# Nanobody mutations against leucine–tRNA ligase

The target was leucine–tRNA ligase from an Oscillospiraceae bacterium, possibly a single domain of it.

Target sequence: MTGKMACQNDWPSFDETKTAAATVEMAVQVGGKLKGTVILPADCDEETVKSAALKVEKVQKAAEGMQIVKTIYIKNRLINLIVKPQ

Starting nanobody, numbered sequentially: QVQLQESGGGLVQPGGSLRLSCAASGDISSDATVGWYRQAPGHQRELVAVKADADTTGYTESVKGRFTISRDNARKMVYLQMNSLKPEDTAVYYCNALQRGSGPYRGRFEEYWGQGTQVTVSS

Backbone model:
């Protein structure tokens, strides 16, 4: 599976029946702590998942006054944001 | 409730091997995402290896080809085989489990950590 199932926009609609297999739940960690969950189409790239993760309220709170210095993404399972004080 | 306990750490020479074990107790799900993280002095805790299911395994780049995560659901064990150890692998290693909540907690994850086991690679 390549990037053809882009989790951008423009999903083709070919069936009115929704399938749960089209989305995945991913854990969002900040440093060593779980802060939330994002639900996105499968096989999203790291930047798309990071953008969604940064919209999670607990992630925003954990990142106040912080900068993200590293991102570790395991496709379809989790994203880990490493932060340091500014 | 899940509790995790690591064992198998120790002192080893460069090039040596260790196998870490993580015993889980309680209601760990067979489809929980399990993993190993490590923290060296002066560093933040970092992901080492994660296993979500038989086909979904991830490693940080510095350990690829040297470390292997595995899992025995019947015995509620998670393992990390560490080969070709280097001084930079020296750290406290932590077992981690992430599992989906059930009932009113669907769509959320529960995260569990062990207390850690020390691995020291030194000549």
């Amino acid at each position: 599976m390549t990037g053809k199932m882009a989790c951008q926009n423009d999903w083709p609609s070919f069936d009115e029946t929704k399938t749960a297999a089209a989305t995945v739940e991913m854990a969002v960690q900040v440093g060593g702590k779980l802060k939330g969950t994002v639900i996105l189409p499968a096989d999203c790239d790291e930047e798309t998942v990071k953008s969604a993760a940064l919209k999670v309220e607990k992630v925003q709170k954990a990142a106040e006054g912080m900068q993200i210095v590293k991102t570790i993404y395991i496709k379809n399972r989790l994203i880990n944001l490493i932060v340091k004080p500014q | 409730q899940v509790q995790l306990q690591e064992s198998g750490g120790g002192l080893v020479q460069p090039g040596g091997s260790l196998r870490l074990s993580c015993a889980a107790s309680g209601d760990i799900s067979s489809d929980a995402t399990v993993g190993w993280y490590r923290q060296a002095p002066g560093h933040q805790r970092e992901l080492v290896a994660v296993k979500a299911d038989a086909d979904t395994t991830g490693y940080t780049e510095s350990v690829k080809g040297r470390f292997t995560i595995s899992r025995d659901n019947a015995r509620k064990m998670v393992y990390l085989q560490m080969n070709s150890l280097k001084p930079e692998d020296t750290a406290v290693y932590y077992c981690n489990a992430l599992q989906r909540g059930s009932g009113p907690y669907r769509g959320r994850f529960e995260e569990y950590w062990g207390q850690g086991t020390q691995v020291t690679v030194s000549s």

Nothing was measured in the laboratory: all structures were computed, and each effect was judged from a model's assessment of the interface.

## Round 1: phenylalanine 109 to methionine

The binder's Phe109, in CDR3, packed against target Glu25, Met26, Ala27 and Thr37. Changing it to methionine raised predicted affinity sharply, and the variant became the parent. Met109 kept only Glu25 and Thr37, while binder Arg45 gained contact with target Gly32. A flexible chain may fit this strand surface better than a rigid ring.

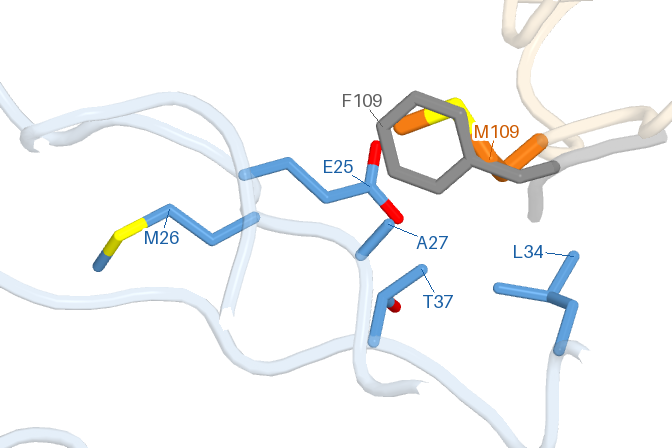
Phenylalanine 109 to methionine beside target Glu25, Met26, Ala27, Leu34 and Thr37, with the old side chain gray, the new one orange and target residues blue. Throughout, dashed lines are the polar contacts of just the one model drawn; the text follows the consensus of the predictions, so the two can differ.

## Round 2: aspartate 53 to serine, glutamate 111 to threonine

In the binder, CDR2 Asp53 formed a salt bridge with target Arg77. CDR3 Glu111 hydrogen-bonded to target Gln29 and the Leu34 backbone, and also packed against Leu34. The double mutation was predicted to be strongly deleterious, and the parent stayed. No reliable binding arrangement emerged. Removing polar contacts at two sites may have been too costly, but their effects were not separated.

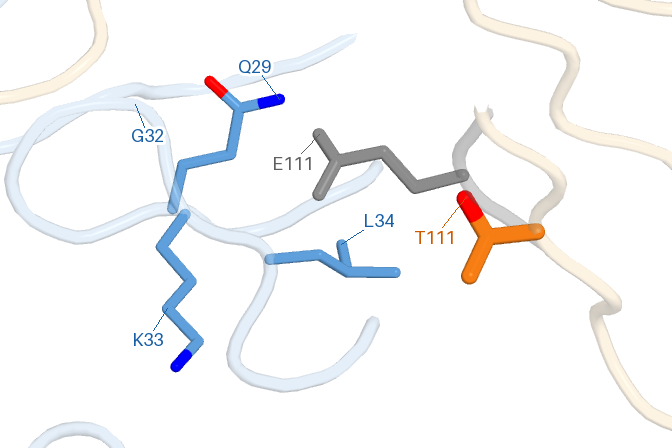
Glutamate 111 to threonine near target Gln29, Gly32, Lys33 and Leu34.

## Round 3: threonine 33 to lysine

Thr33, in the binder's CDR1, only grazed target Arg77 and Leu78. With lysine there, predicted affinity fell steeply, and the mutation was dropped. The model could not place the binder with confidence. A positive charge would plausibly be unwelcome between an arginine and a hydrophobic leucine.

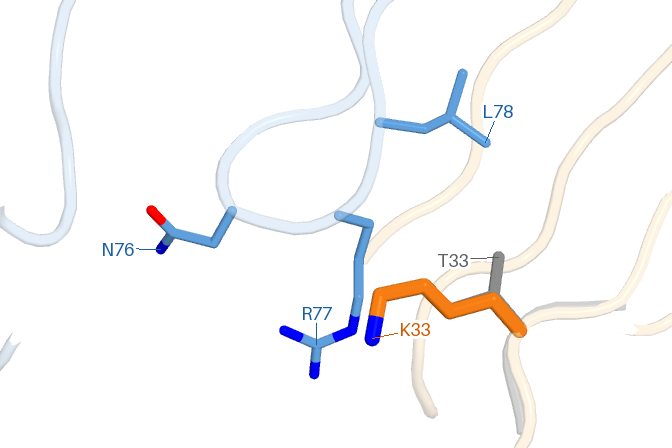
Threonine 33 to lysine, overlaid on the parent's pose, near target Asn76, Arg77 and Leu78.

## Round 4: glycine 58 to alanine

The binder's Gly58, in CDR2, lay in marginal contact with target Ile74. Alanine was predicted to be highly deleterious and was not kept. No dependable complex was obtained, leaving it unexplained why one added methyl group cost this parent so much.

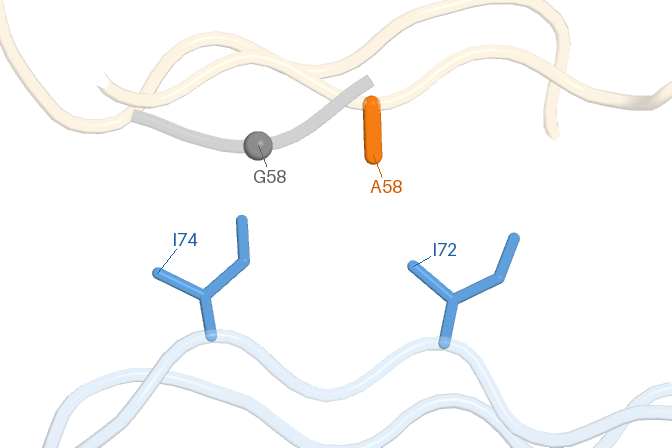
Glycine 58 to alanine near target Ile72 and Ile74.

## Round 5: isoleucine 28 to leucine, glycine 58 to alanine, glutamate 110 to tyrosine, glutamate 111 to glutamine

Binder Ile28 (CDR1) and Glu110 (CDR3) had no stable target contacts, Gly58 brushed target Ile74, and Glu111 engaged target Gln29 and Leu34. Predicted affinity fell, so the parent was retained.

Leu28 made no lasting contact, Ala58 packed against Ile74, and Tyr110 skimmed Leu34. Gln111 kept the Gln29 bond and Leu34 packing, but its hydrogen bond to the target backbone moved to Gly32. Binder framework residues Tyr37, Arg45 and Leu47 lost packing against target Gln29, Gly32 and Asn80, respectively, which may have outweighed the gains.

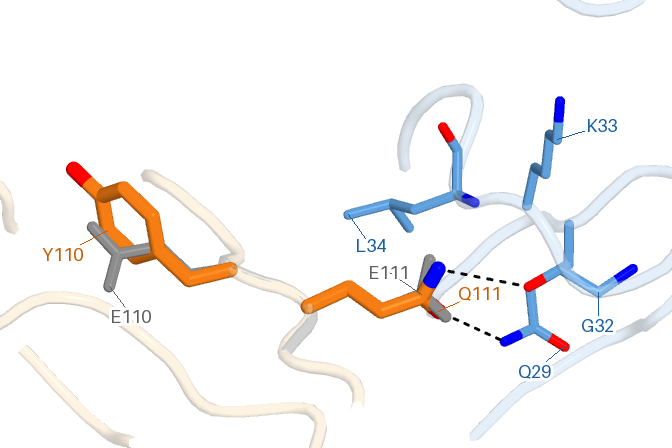
Glutamate 111 to glutamine and glutamate 110 to tyrosine, with the parent overlaid on the new pose, near target Gln29, Gly32, Lys33 and Leu34.

## Round 6: threonine 33 to isoleucine, leucine 98 to isoleucine

Binder Thr33 lightly touched target Arg77 and Leu78, while Leu98, in CDR3, rested on target Ala27 and Leu34. The pair of isoleucines was predicted to be beneficial, and both were carried forward.

Ile33 packed against Arg77 and Leu78, whereas Ile98 kept only Ala27. The binder's Asp31 backbone gained a hydrogen bond to Arg77, and its Glu61 a salt bridge with target Lys70. Binder Gln44 lost its bond to the target Val83 backbone, and binder Val50 left Leu78. Fuller hydrophobic packing at position 33 probably helped, although neither mutation was isolated.

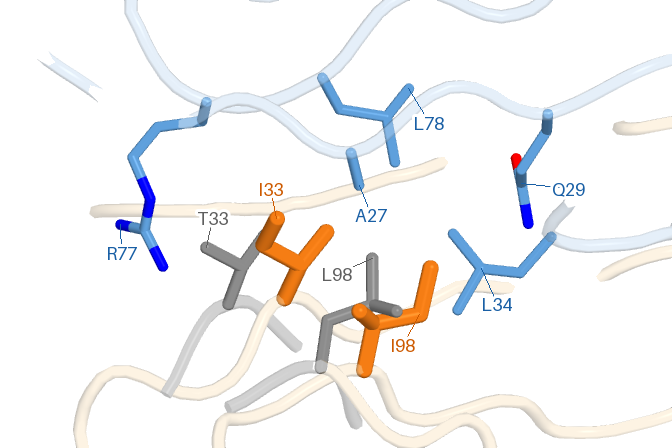
Leucine 98 to isoleucine and threonine 33 to isoleucine among target Ala27, Gln29, Leu34, Arg77 and Leu78.

## Round 7: aspartate 53 to serine, glycine 58 to alanine

Binder Asp53 was still paired with target Arg77, and Gly58 just reached target Ile72 and Ile74. Predicted affinity rose, making this variant the parent.

Ser53 had no stable contact, but Ala58 packed against Ile74, and the backbone of binder Ala52 gained a hydrogen bond to Arg77. These contacts may have more than replaced the salt bridge. Both mutations had appeared in rejected variants, so their effects apparently depended on the surrounding sequence.

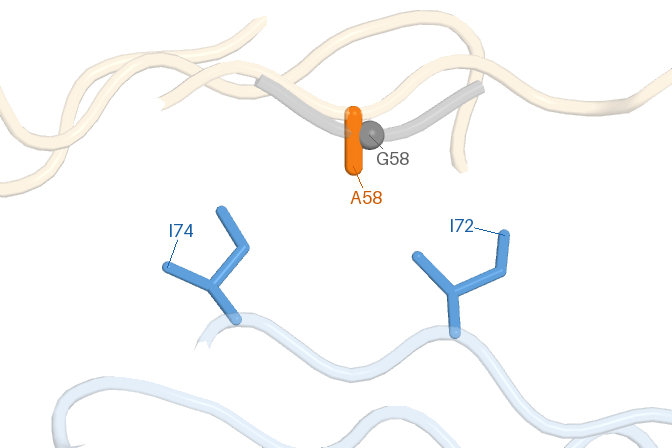
Glycine 58 to alanine beside target Ile72 and Ile74.

## Round 8: tyrosine 59 to methionine

The binder's Tyr59, in CDR2, made glancing contact with target Ile72. Methionine was predicted to be neutral and was not adopted. Its contact was equally faint, suggesting that the aromatic ring contributed little.

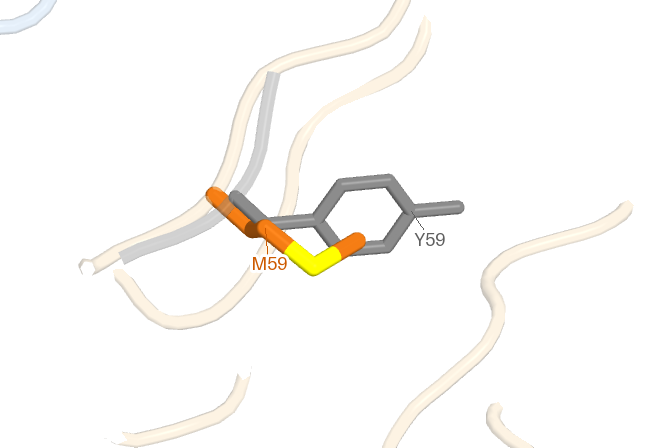
Tyrosine 59 to methionine, with no target residue close enough to draw.

## Round 9: isoleucine 33 to valine

Binder Ile33 packed against target Arg77 and Leu78. Shortening it to valine lowered predicted affinity, and isoleucine stayed. Val33 reached only Arg77, and the backbone bond from binder Ala52 to Arg77 disappeared. Isoleucine's extra carbon therefore seemed necessary to span both target residues.

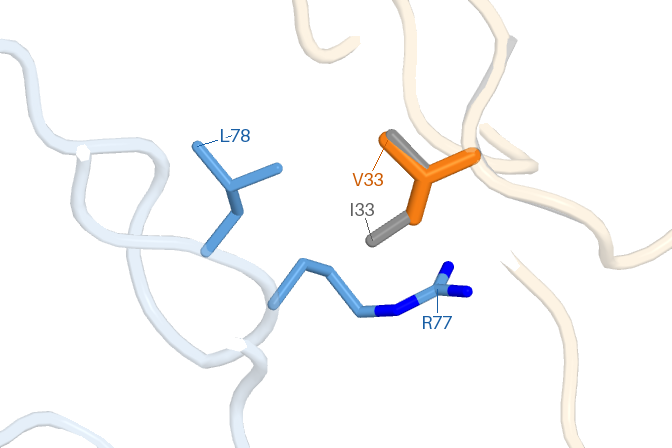
Isoleucine 33 to valine beside target Arg77 and Leu78.

## Round 10: serine 30 to isoleucine, serine 102 to arginine

Neither of the binder's serines, Ser30 in CDR1 and Ser102 in CDR3, touched the target consistently. Predicted affinity was essentially unchanged, and the parent stood. The new side chains also stayed clear. Target Arg77 lost a salt bridge with binder Asp31 and its bond to the Ala52 backbone, without evident cost.

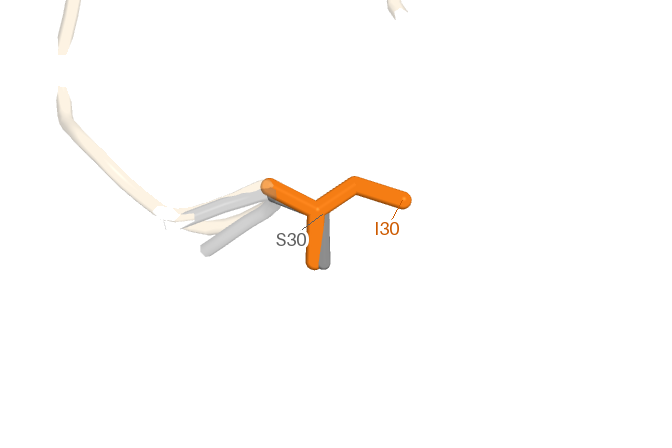
Serine 30 to isoleucine, with no target residue near enough to show.

## Round 11: aspartate 31 to glutamine, serine 102 to arginine

Binder Asp31, in CDR1, held target Arg77 through a backbone hydrogen bond and a salt bridge, while Ser102 had no regular partner. The combination was predicted to be neutral and was set aside. Gln31 preserved the backbone bond, Arg102 found no contact, and binder Arg45 picked up packing against target Gly32. The salt bridge appeared dispensable.

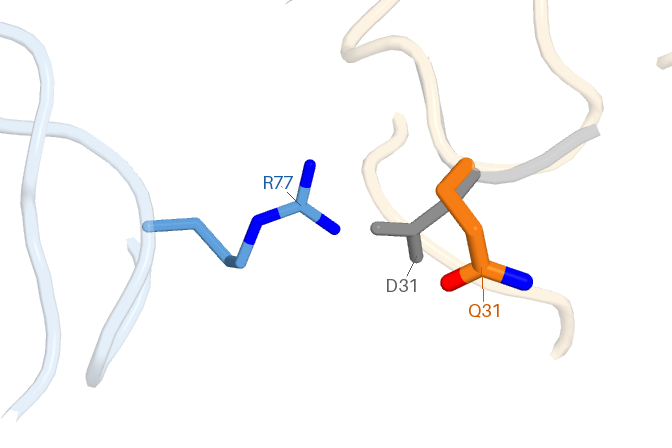
Aspartate 31 to glutamine beside target Arg77.

## Round 12: alanine 32 to serine, threonine 56 to alanine, tyrosine 59 to arginine, glutamate 110 to aspartate

The binder's Thr56, in CDR2, packed against target Ile74. Its Ala32, Tyr59 and Glu110 only skimmed target Arg77, Ile72 and Leu34, respectively. Predicted affinity held steady, as did the parent.

The three faint contacts persisted, and Ala56 now scarcely reached Ile74. The binder's Gly107 backbone gained a bond to target Glu25, and its Met109 added packing against target Met26. Small gains and losses may have cancelled.

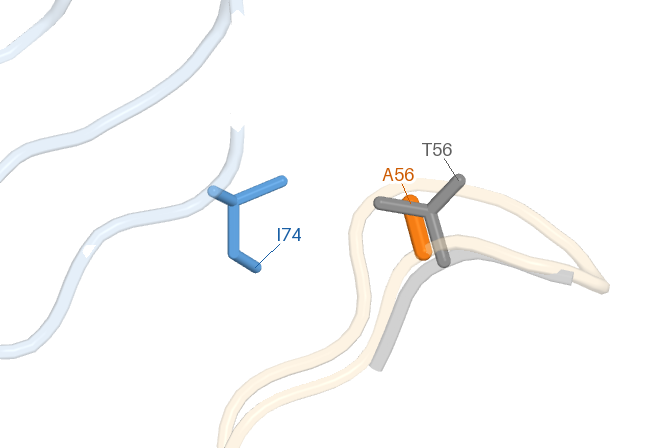
Threonine 56 to alanine beside target Ile74.

## Round 13: threonine 57 to serine, glutamate 111 to glutamine

Binder Thr57, in CDR2, lacked a stable contact, while Glu111 bonded to target Gln29 and Leu34. The mutations were predicted to be neutral together and were not retained. Ser57 remained free. Gln111 kept the Gln29 bond and Leu34 packing but lost the bond to the Leu34 backbone, so neither that bond nor the charge seemed essential.

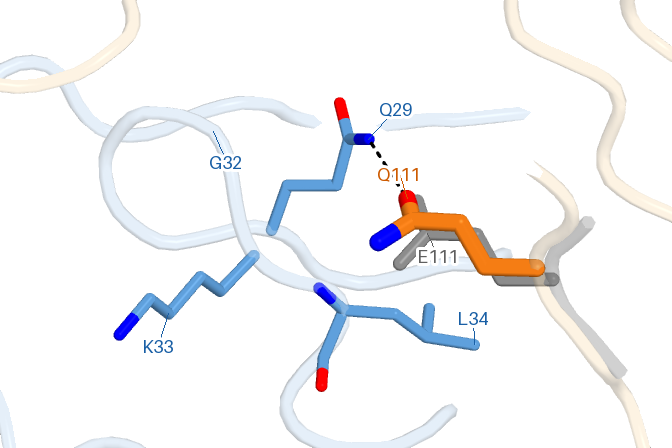
Glutamate 111 to glutamine near target Gln29, Gly32, Lys33 and Leu34.

## Round 14: threonine 57 to serine

The binder's Thr57, which had no consistent target partner, was changed to serine alone. Predicted affinity barely moved, and the parent was kept. Ser57 brushed target Ile74, apparently too lightly to matter.

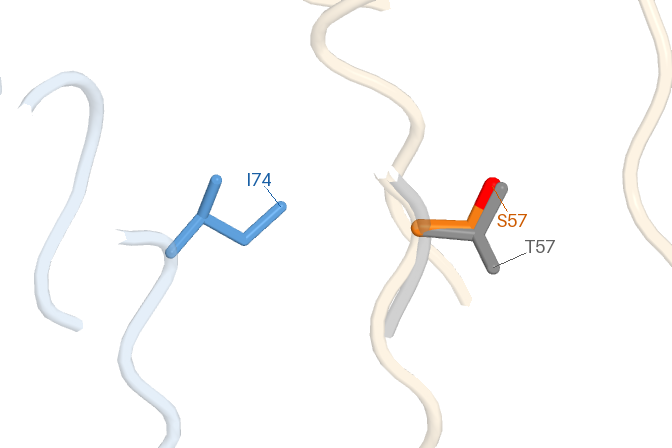
Threonine 57 to serine near target Ile74.

## Round 15: aspartate 31 to glutamine

Binder Asp31, engaging target Arg77 by both charge and backbone, was also mutated alone. Glutamine was predicted to be neutral, leaving the parent in place. Only the backbone bond remained, supporting the inference that this position did not need a charge.

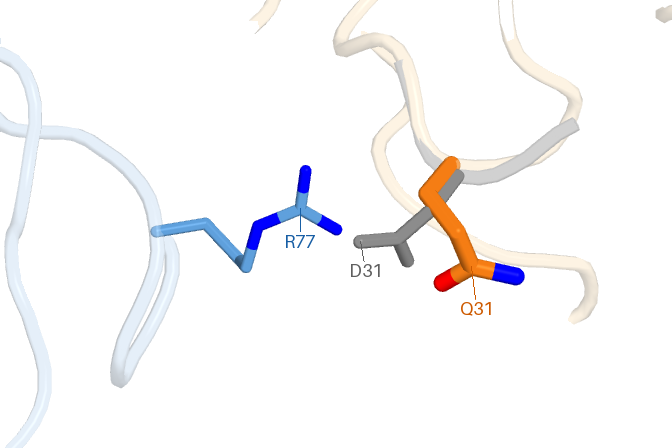
Aspartate 31 to glutamine next to target Arg77.

## Round 16: serine 30 to isoleucine, aspartate 31 to glutamine, threonine 57 to serine, glutamate 111 to serine

Binder Ser30 and Thr57 had no stable contacts, Asp31 engaged target Arg77, and Glu111 bonded to target Gln29 and Leu34. Predicted affinity rose, and all four mutations entered the parent.

Ile30 and Ser57 stayed clear of the target, and Gln31 kept its backbone bond. Ser111 packed against Leu34 but made neither of the former hydrogen bonds. The other three mutations had appeared in neutral variants, making Ser111 a plausible contributor, but it was never tested alone. The contacts did not explain the gain.

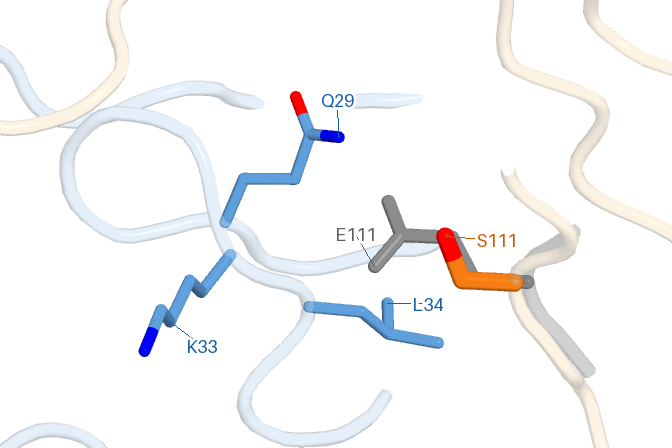
Glutamate 111 to serine near target Gln29, Lys33 and Leu34.

## Round 17: methionine 109 to arginine

The binder's Met109 lay against target Glu25 and Thr37. Arginine was predicted to be severely deleterious and was rejected. No convincing docked arrangement was found. Despite the nearby glutamate, this site probably favored flexible, nonpolar packing over a bulky charged group.

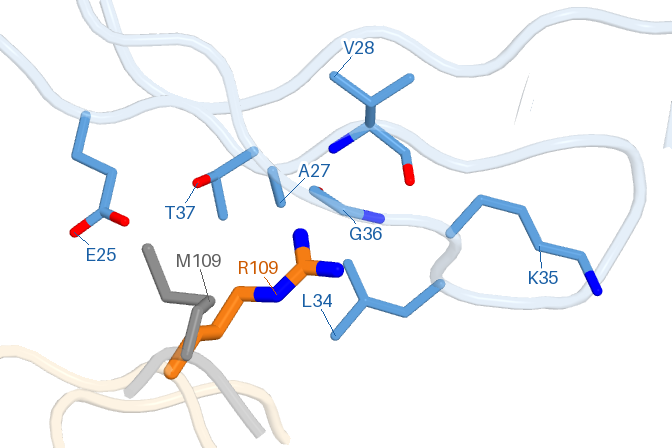
Methionine 109 to arginine, overlaid on the parent's pose, near target Glu25, Ala27, Leu34 and Thr37.

## Round 18: isoleucine 33 to asparagine, glycine 107 to alanine

Binder Ile33 covered target Arg77 and Leu78, while Gly107, in CDR3, had no lasting contact. Predicted affinity fell sharply, and the parent was retained. The binder's placement became uncertain. Losing hydrophobic packing at position 33 would fit the lysine and valine results, although alanine may also have restricted the CDR3 backbone.

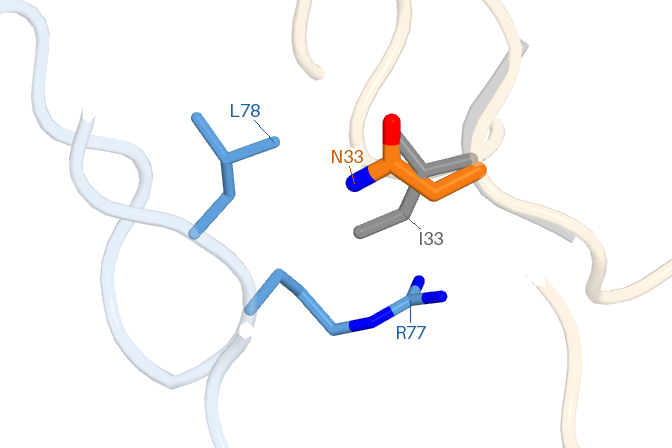
Isoleucine 33 to asparagine, overlaid on the parent's pose, beside target Arg77 and Leu78.

## Round 19: alanine 32 to leucine, alanine 52 to serine, glycine 107 to serine, serine 111 to aspartate

Binder Ala32 grazed target Arg77, and Ala52 packed against target Ile74 and Arg77 while bonding to the latter through its backbone. Gly107 was free, and Ser111 rested on target Leu34. The set was predicted to be strongly deleterious and was discarded.

Leu32 and Ser107 made no stable contacts, and Ser52 kept only Arg77 packing. Asp111 added a bond to the Leu34 backbone, and binder Ile98 and Met109 gained packing against target Leu34 and Ala27, respectively. However, the binder lost its Gln31 bond to Arg77, Tyr37 packing against target Gln29, and Arg45 backbone bond to target Gly32. These scattered losses probably dominated, though no single mutation could be blamed.

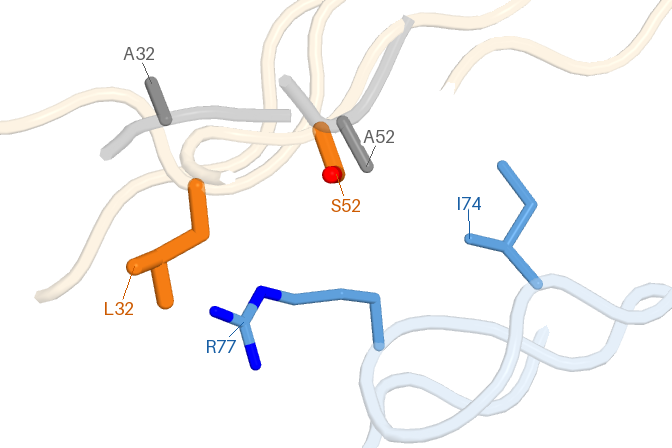
Alanine 52 to serine and alanine 32 to leucine near target Ile74 and Arg77.

## Final design and target preferences

The round 16 variant was the best overall, with a confidently modelled interface and much higher predicted affinity than the starting nanobody.

Final sequence: QVQLQESGGGLVQPGGSLRLSCAASGDISIQAIVGWYRQAPGHQRELVAVKASADTSAYTESVKGRFTISRDNARKMVYLQMNSLKPEDTAVYYCNAIQRGSGPYRGRMESYWGQGTQVTVSS

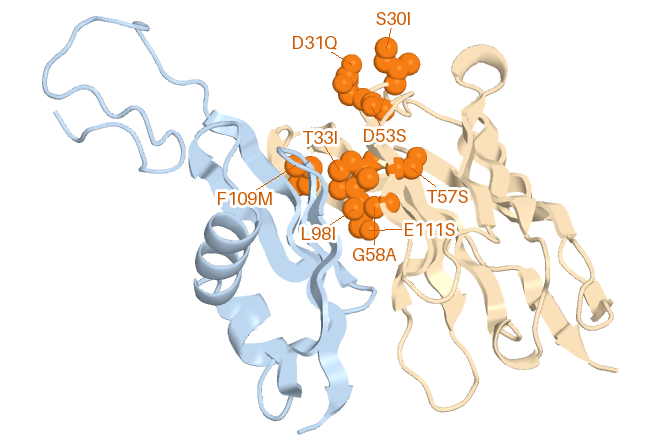
The final complex, with the target pale blue, the binder pale orange and side chains that differ from the start as orange spheres.

The predictions favored well-fitted nonpolar side chains on the target's strands. The clearest cases were binder Met109 against target Glu25 and Thr37, and binder Ile33 across target Arg77 and Leu78. Small binder residues, Ala52, Thr56 and Ala58, covered target Ile74, although Ala58 was favorable only in combination. Binder Ile98 and Ser111 rested on target Ala27 and Leu34, respectively.

Target Arg77 was held by hydrogen bonds from the backbone of binder residues 31 and 52, and did not require acids at 31 or 53. Salt bridges remained from binder Arg100 to target Glu25 and from binder Glu61 to target Lys70. Framework residues Tyr37, Arg45, Leu47 and Trp113 engaged target Gln29, Gly32 and Asn80, though none was mutated.

The predictions disfavored phenylalanine or arginine at binder position 109, shorter or polar side chains at 33, and combinations that loosened the framework contacts. They also suggested caution in replacing Gly107, which was altered only in strongly deleterious combinations.